# Minibinder variants against Bacteroidota ZapA

The binder covers a surface of the cell division protein ZapA, from Bacteroidota, that runs from a lysine-rich N-terminal strand across a hydrophobic patch formed by strands and helices, with charged residues around the rim. The 63-residue minibinder pairs a short strand with the target's strand and lays two helices over the patch.

Target sequence: MSEKLKIKISIANRVYPLIIDPKKEESLRIAAQEINSLVKKIEENYSVQDKQDALAMCALQISANKKQSIIKDNELINELENKIDSINNLFNKK

Starting binder sequence: QIRTRDGPGPEDYPPDSPDGQAARAVQDAVDVIDENDDDSPSDAVLLLAQGAVRALAIRKANQ

The predicted pose of the binder on its target:
């Protein structure tokens, strides 16, 4: 942990001075860009005027999408386990 | 040692002000992102969004 970098990142039209690991600068700037893009889409699609409301909806959508991806991965694993069990049962029957 | 990239700006918010408290909420999220050795972009996006929601709520409560 040798050095830190102070940058400014804009989120929902507010600028935040942050102290970061320089290795993380690009990923943080990309993350902020994704958030700002989604906030803009929410404001346009839902006629939301309050940035706090738009940003709360953005965070909820990101959280829901992550949970949905985890659920799909678990379902795939369960389906594979069931298929393996069915194959084993077929061989053990006879 | 701290370097500055984006030039002068509102870095020196009084820590007791709503702007200072809001900046701290985002900095707390960044600290979690920096402590993770895992470079998962989806986790960074969610953590940063949650920090920003808290920051705006702090500012609105003190309007």

All structures and binding outcomes here are computational estimates, and none has been measured. Each trial changes the binder and is compared with the working design, the best variant so far, beginning with the starting sequence.

## Trial 1: D6I and Q27V

Binder D6, in a loop, has no steady target contact, while Q27 in helix 1 lies against target L18 and I19 and hydrogen-bonds to the I19 backbone. The variant underperforms in silico by a wide margin and is dropped. It yields no reliable bound model. Valine cannot reproduce glutamine's side-chain hydrogen bond, a possible cost, but either change could be responsible.

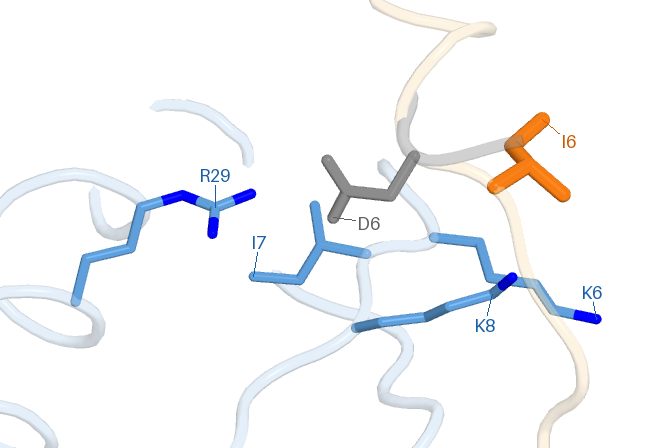
D6I, with the variant laid onto the earlier design's pose, shows the old side chain in gray, the new in orange and target K6, I7, K8 and R29 in blue. Only one of the repeated predictions is pictured each time, with dashes for its possible hydrogen bonds; the description keeps to bonds found in a majority of the models.

## Trial 2: R5M, D43E and L48V

Binder loop residue R5 touches target L5, pairs with the K6 backbone and forms a salt bridge with E25. In helix 2, D43 pairs with target K66, and L48 nestles among target I11, A31, A32 and I35. In silico, the combination badly underperforms, so the working design stays. The binder cannot be placed with confidence. Losing arginine's charge or shortening a hydrophobic anchor could matter, though the three effects cannot be separated.

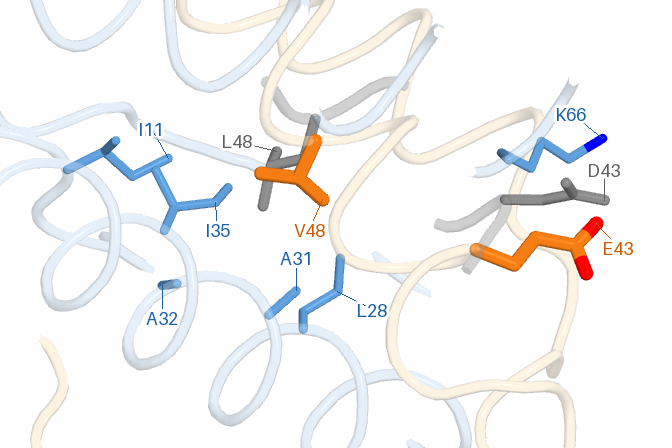
L48V and D43E are shown with target I11, L28, A31, A32, I35 and K66.

## Trial 3: D34N and V45A

D34 in binder helix 1 touches target I20 and D21, hydrogen-bonding to the latter's backbone. V45 in helix 2 meets target A31, E34, I35 and I62. Computed performance is about level, and the pair is not kept. N34 preserves aspartate's contacts, while A45 retains only target A31 and I35, suggesting that valine's extra reach is dispensable.

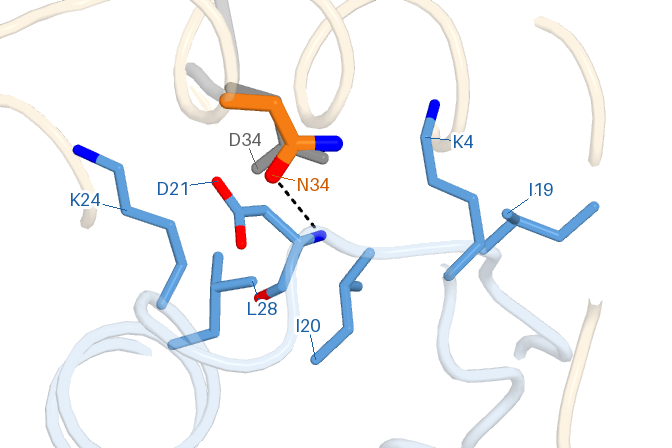
D34N appears beside target I19, I20, D21 and K24.

## Trial 4: A22I and I33S

Both positions lie in binder helix 1, where A22 grazes target Y16, and I33 contacts target L28 and makes a backbone hydrogen bond to K24. This variant heavily underperforms in silico and is discarded. No dependable complex emerges. Serine may give up useful hydrophobic packing, or the bulkier isoleucine may crowd its surroundings.

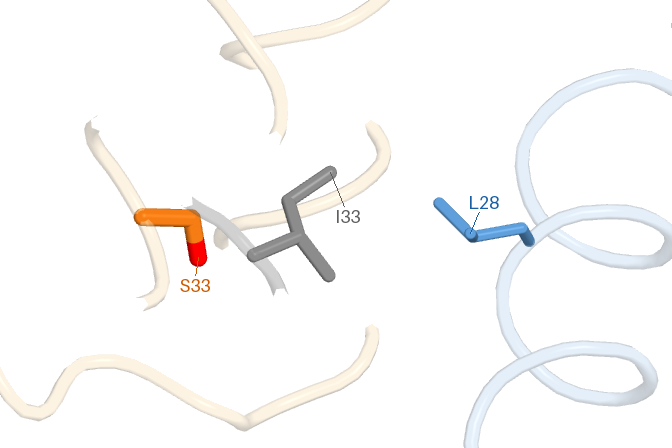
I33S is drawn with target L28.

## Trial 5: V26L

Binder V26, in helix 1, rests on target Y16 and L18. Leucine roughly matches it in silico, so valine stays. The longer side chain keeps both contacts and also reaches target I11. There seems to be room for it, but little reward for filling that room.

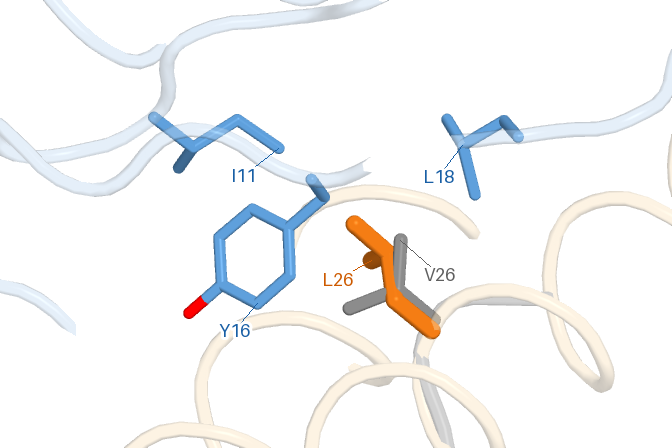
V26L is shown among target I11, Y16 and L18.

## Trial 6: I2D and L46F

I2 in the binder strand brushes target K4, K6 and I19, and L46 in helix 2 lies against target I62 and S63. The pair underperforms in silico and is set aside. F46 now contacts target S63 and K66, while D2 only skims target L5. Binder Q1 and R3 lose their backbone bonds to target K4, and R3 loses its salt bridge to target E3. Fraying of the strand pairing is a plausible cause, since aspartate is a poor strand former, but neither change is tested alone.

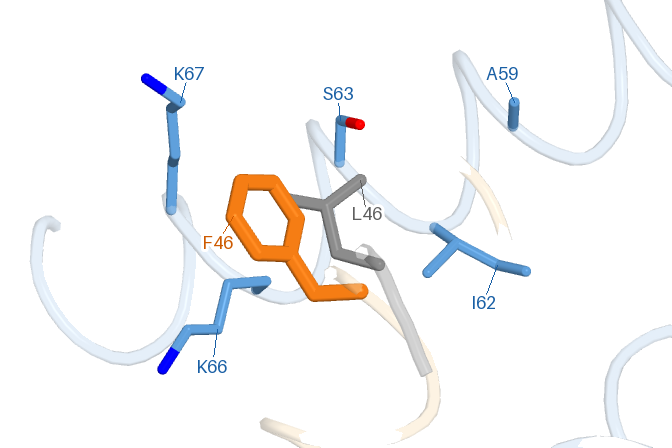
L46F appears with target A59, I62, S63, K66 and K67.

## Trial 7: V45A and L56E

In binder helix 2, V45 contacts target A31, E34, I35 and I62, while L56 meets target K51, Q52 and L55. The variant outperforms in silico and becomes the working design. A45 touches only target A31. E56 keeps target K51 and Q52 and adds a salt bridge to R14. Elsewhere, binder E11 gains a salt bridge to target K6, and a few other contacts come and go. Glutamate plausibly suits this basic rim better than leucine, and V45A brings no gain alongside D34N, although L56E is never isolated.

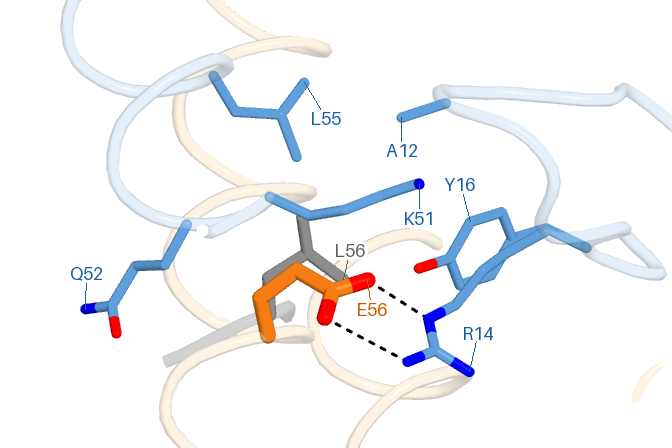
L56E is shown with target R14, K51, Q52 and L55.

## Trial 8: A23F, A44L and E56H

Binder A23 in helix 1 lightly touches target Y16, and A44 in helix 2 grazes target A31. E56 pairs with target R14 and contacts K51 and Q52. Together the changes underperform sharply in silico, and none is retained. F23 reaches target Y16 and P17, and L44 reaches target S27, but H56 loses target R14. Binder I33 and D34 also lose packing. The missing salt bridge, displacement by the larger side chains, or both may outweigh the added contacts.

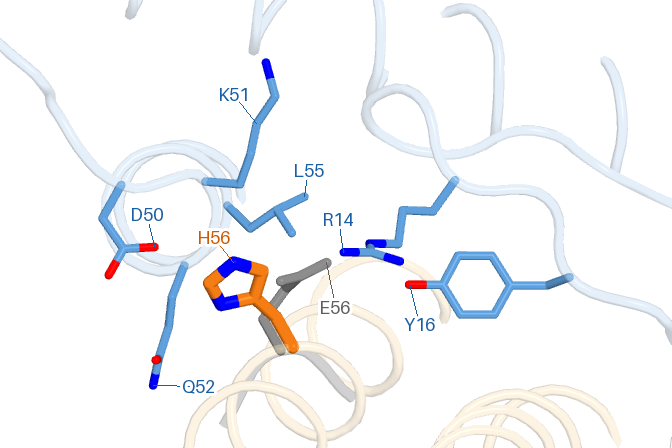
E56H is drawn near target R14, D50, K51 and Q52.

## Trial 9: D38I

D38, in the loop between the binder helices, makes a backbone hydrogen bond to target K24. Isoleucine outperforms aspartate in silico and is carried forward. I38 itself hardly reaches the target, but binder D37 gains a salt bridge to target K24, P41 meets target S27, and S42 hydrogen-bonds to target E34. Some helix 1 packing is lost, as is the bridge from binder E11 to target K6. The benefit looks indirect: removing one charge from a run of aspartates may let the loop settle differently.

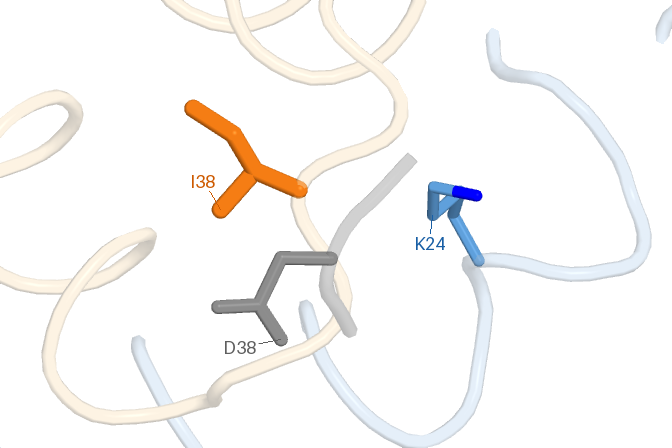
D38I appears beside target K24.

## Trial 10: T4E

T4 in the binder strand makes only glancing contact with target K6. The computed result is essentially unchanged, and threonine remains. E4 lies against that lysine without forming a salt bridge, which may explain why a complementary charge adds little here.

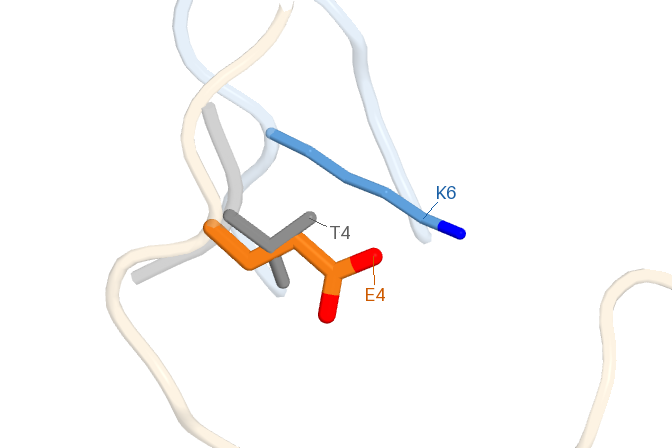
T4E is shown with target K6.

## Trial 11: R59I

Binder R59, late in helix 2, touches target R14 and Y16 and hydrogen-bonds to the tyrosine, at the price of bringing two positive charges together. The variant ties with the working design in silico and is not adopted. I59 keeps contact with target R14, which gains a salt bridge from binder D19. Relief of repulsion may be offset by losing target Y16.

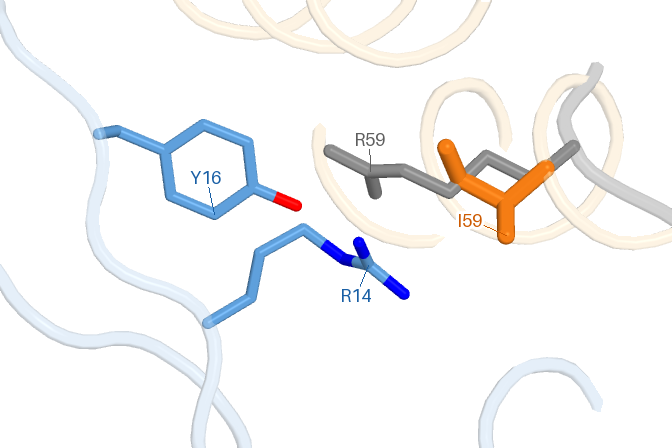
R59I is drawn with target R14 and Y16.

## Trial 12: S42K

Near the start of binder helix 2, S42 hydrogen-bonds to target E34. Lysine performs about the same in silico, leaving the working design as it is. K42 merely brushes target E34 and I62, with no salt bridge, so the serine's bond appears inessential.

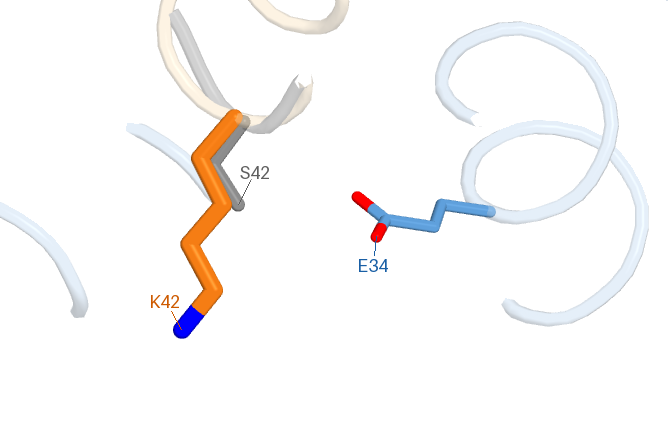
S42K appears next to target E34.

## Trial 13: R3Y

Binder R3 pairs its strand backbone with target K4 and K6, touches L5 and forms a salt bridge with E3. No clear difference appears in silico, and arginine stays. Y3 has only faint contact with those residues, so the contacts do not explain the even result.

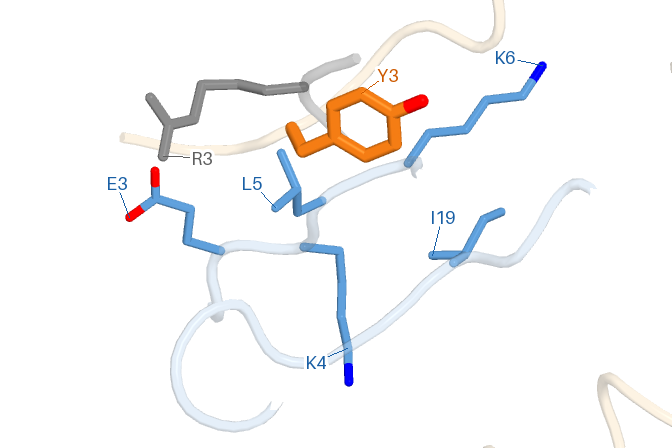
R3Y is shown with target E3, K4, L5 and K6.

## Trial 14: V26L and D34L

In binder helix 1, V26 contacts target Y16 and L18, while D34 touches target D21 and bonds to its backbone. The pair comes out level in silico and is not kept. L26 again adds target I11, and L34 trades the hydrogen bond for packing against target I20, D21 and K24. Contacts lost at binder V30, S42 and L48 may cancel the gains.

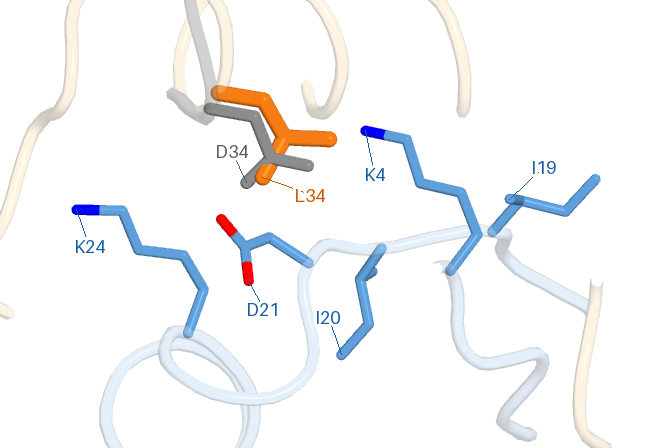
D34L is drawn among target I19, I20, D21 and K24.

## Trial 15: L46G

In the working design, L46 of helix 2 lies against target A59 and S63. Glycine is comparable in silico, and leucine is retained. G46 only skims target I62, implying that this side chain contributes little to predicted binding.

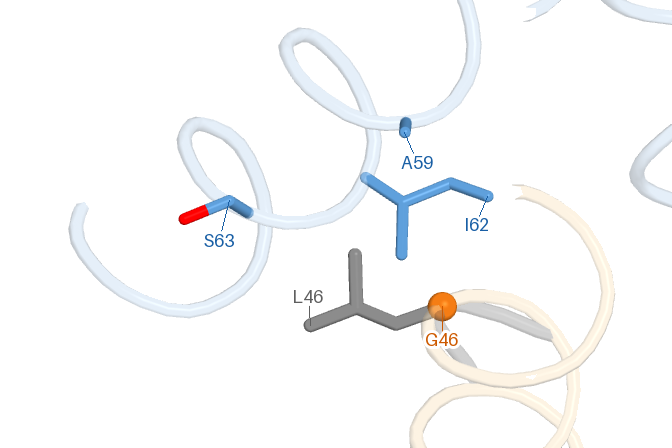
L46G appears with target A59, I62 and S63.

## Trial 16: T4E, D12E and R59I

Binder T4 grazes target K6, loop residue D12 has no steady partner, and R59 contacts target R14 and Y16. This combination outperforms the working design in silico, and all three changes are kept. E4 now forms a salt bridge with target K6, E12 forms one with target K8, and I59 rests against target R14. Binder I2 also settles against target K4 and K6. Since T4E and R59I are each neutral alone, the gain probably comes from the longer reach of E12 or from the changes acting together.

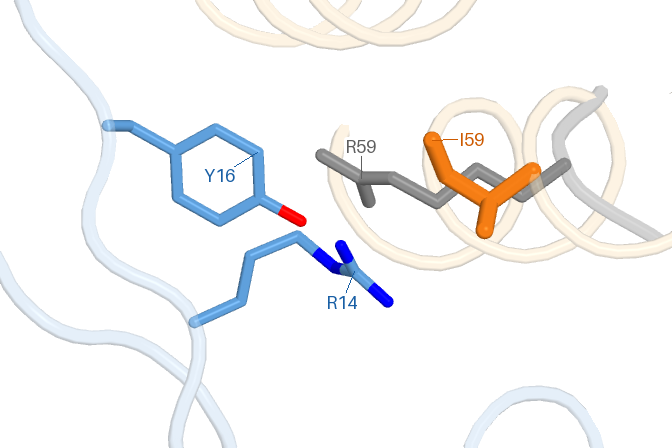
R59I is shown beside target R14 and Y16.

## The resulting design

The best variant is that of trial 16, carrying T4E, D12E, D38I, V45A, L56E and R59I. It far outperforms the start in silico, and its interface is predicted with confidence.

Final binder sequence: QIRERDGPGPEEYPPDSPDGQAARAVQDAVDVIDENDIDSPSDAALLLAQGAVRAEAIIKANQ

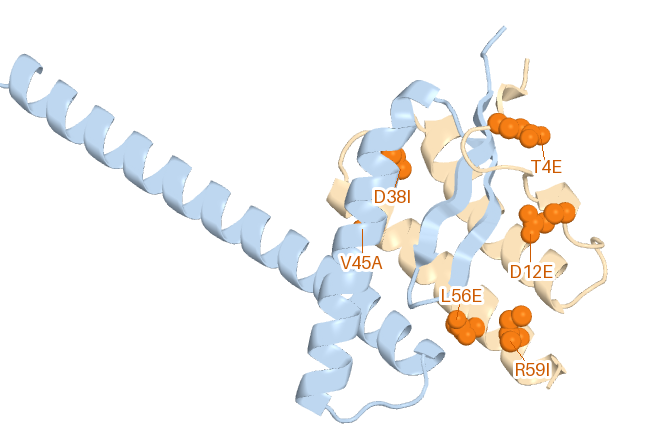
The whole final complex shows the target in pale blue, the binder in pale orange and side chains that differ from the start as orange spheres.

## What this target wants from a binder

The predictions favor a binder whose positions 1, 3 and 5 pair through the backbone with target K4 and K6, next to a hydrophobic center. There, binder V26, V30, I33 and L48 cover target Y16, L18, I20 and L28, while Q27 bonds to the backbone of target I19. Small nonpolar side chains at binder 45, 49, 52 and 53 fit against the target helices.

Around the rim, the favored designs offer complementary charges: glutamates at binder 4, 12 and 56 face target K6, K8 and R14, and aspartates at 37, 39 and 43 face target K24 and K66. Binder R5 and K60 answer target E25 and D50. Isoleucine is preferred to aspartate at binder 38, while positions 3, 26, 34, 42, 46 and 59 tolerate the substitutions tried.

The warnings are less certain, because every setback involves several changes. The predictions argue against weakening the strand pairing, removing the side-chain hydrogen bond at binder 27, shrinking 33 or 48, and combining bulk at 23 and 44 with loss of the acid at 56.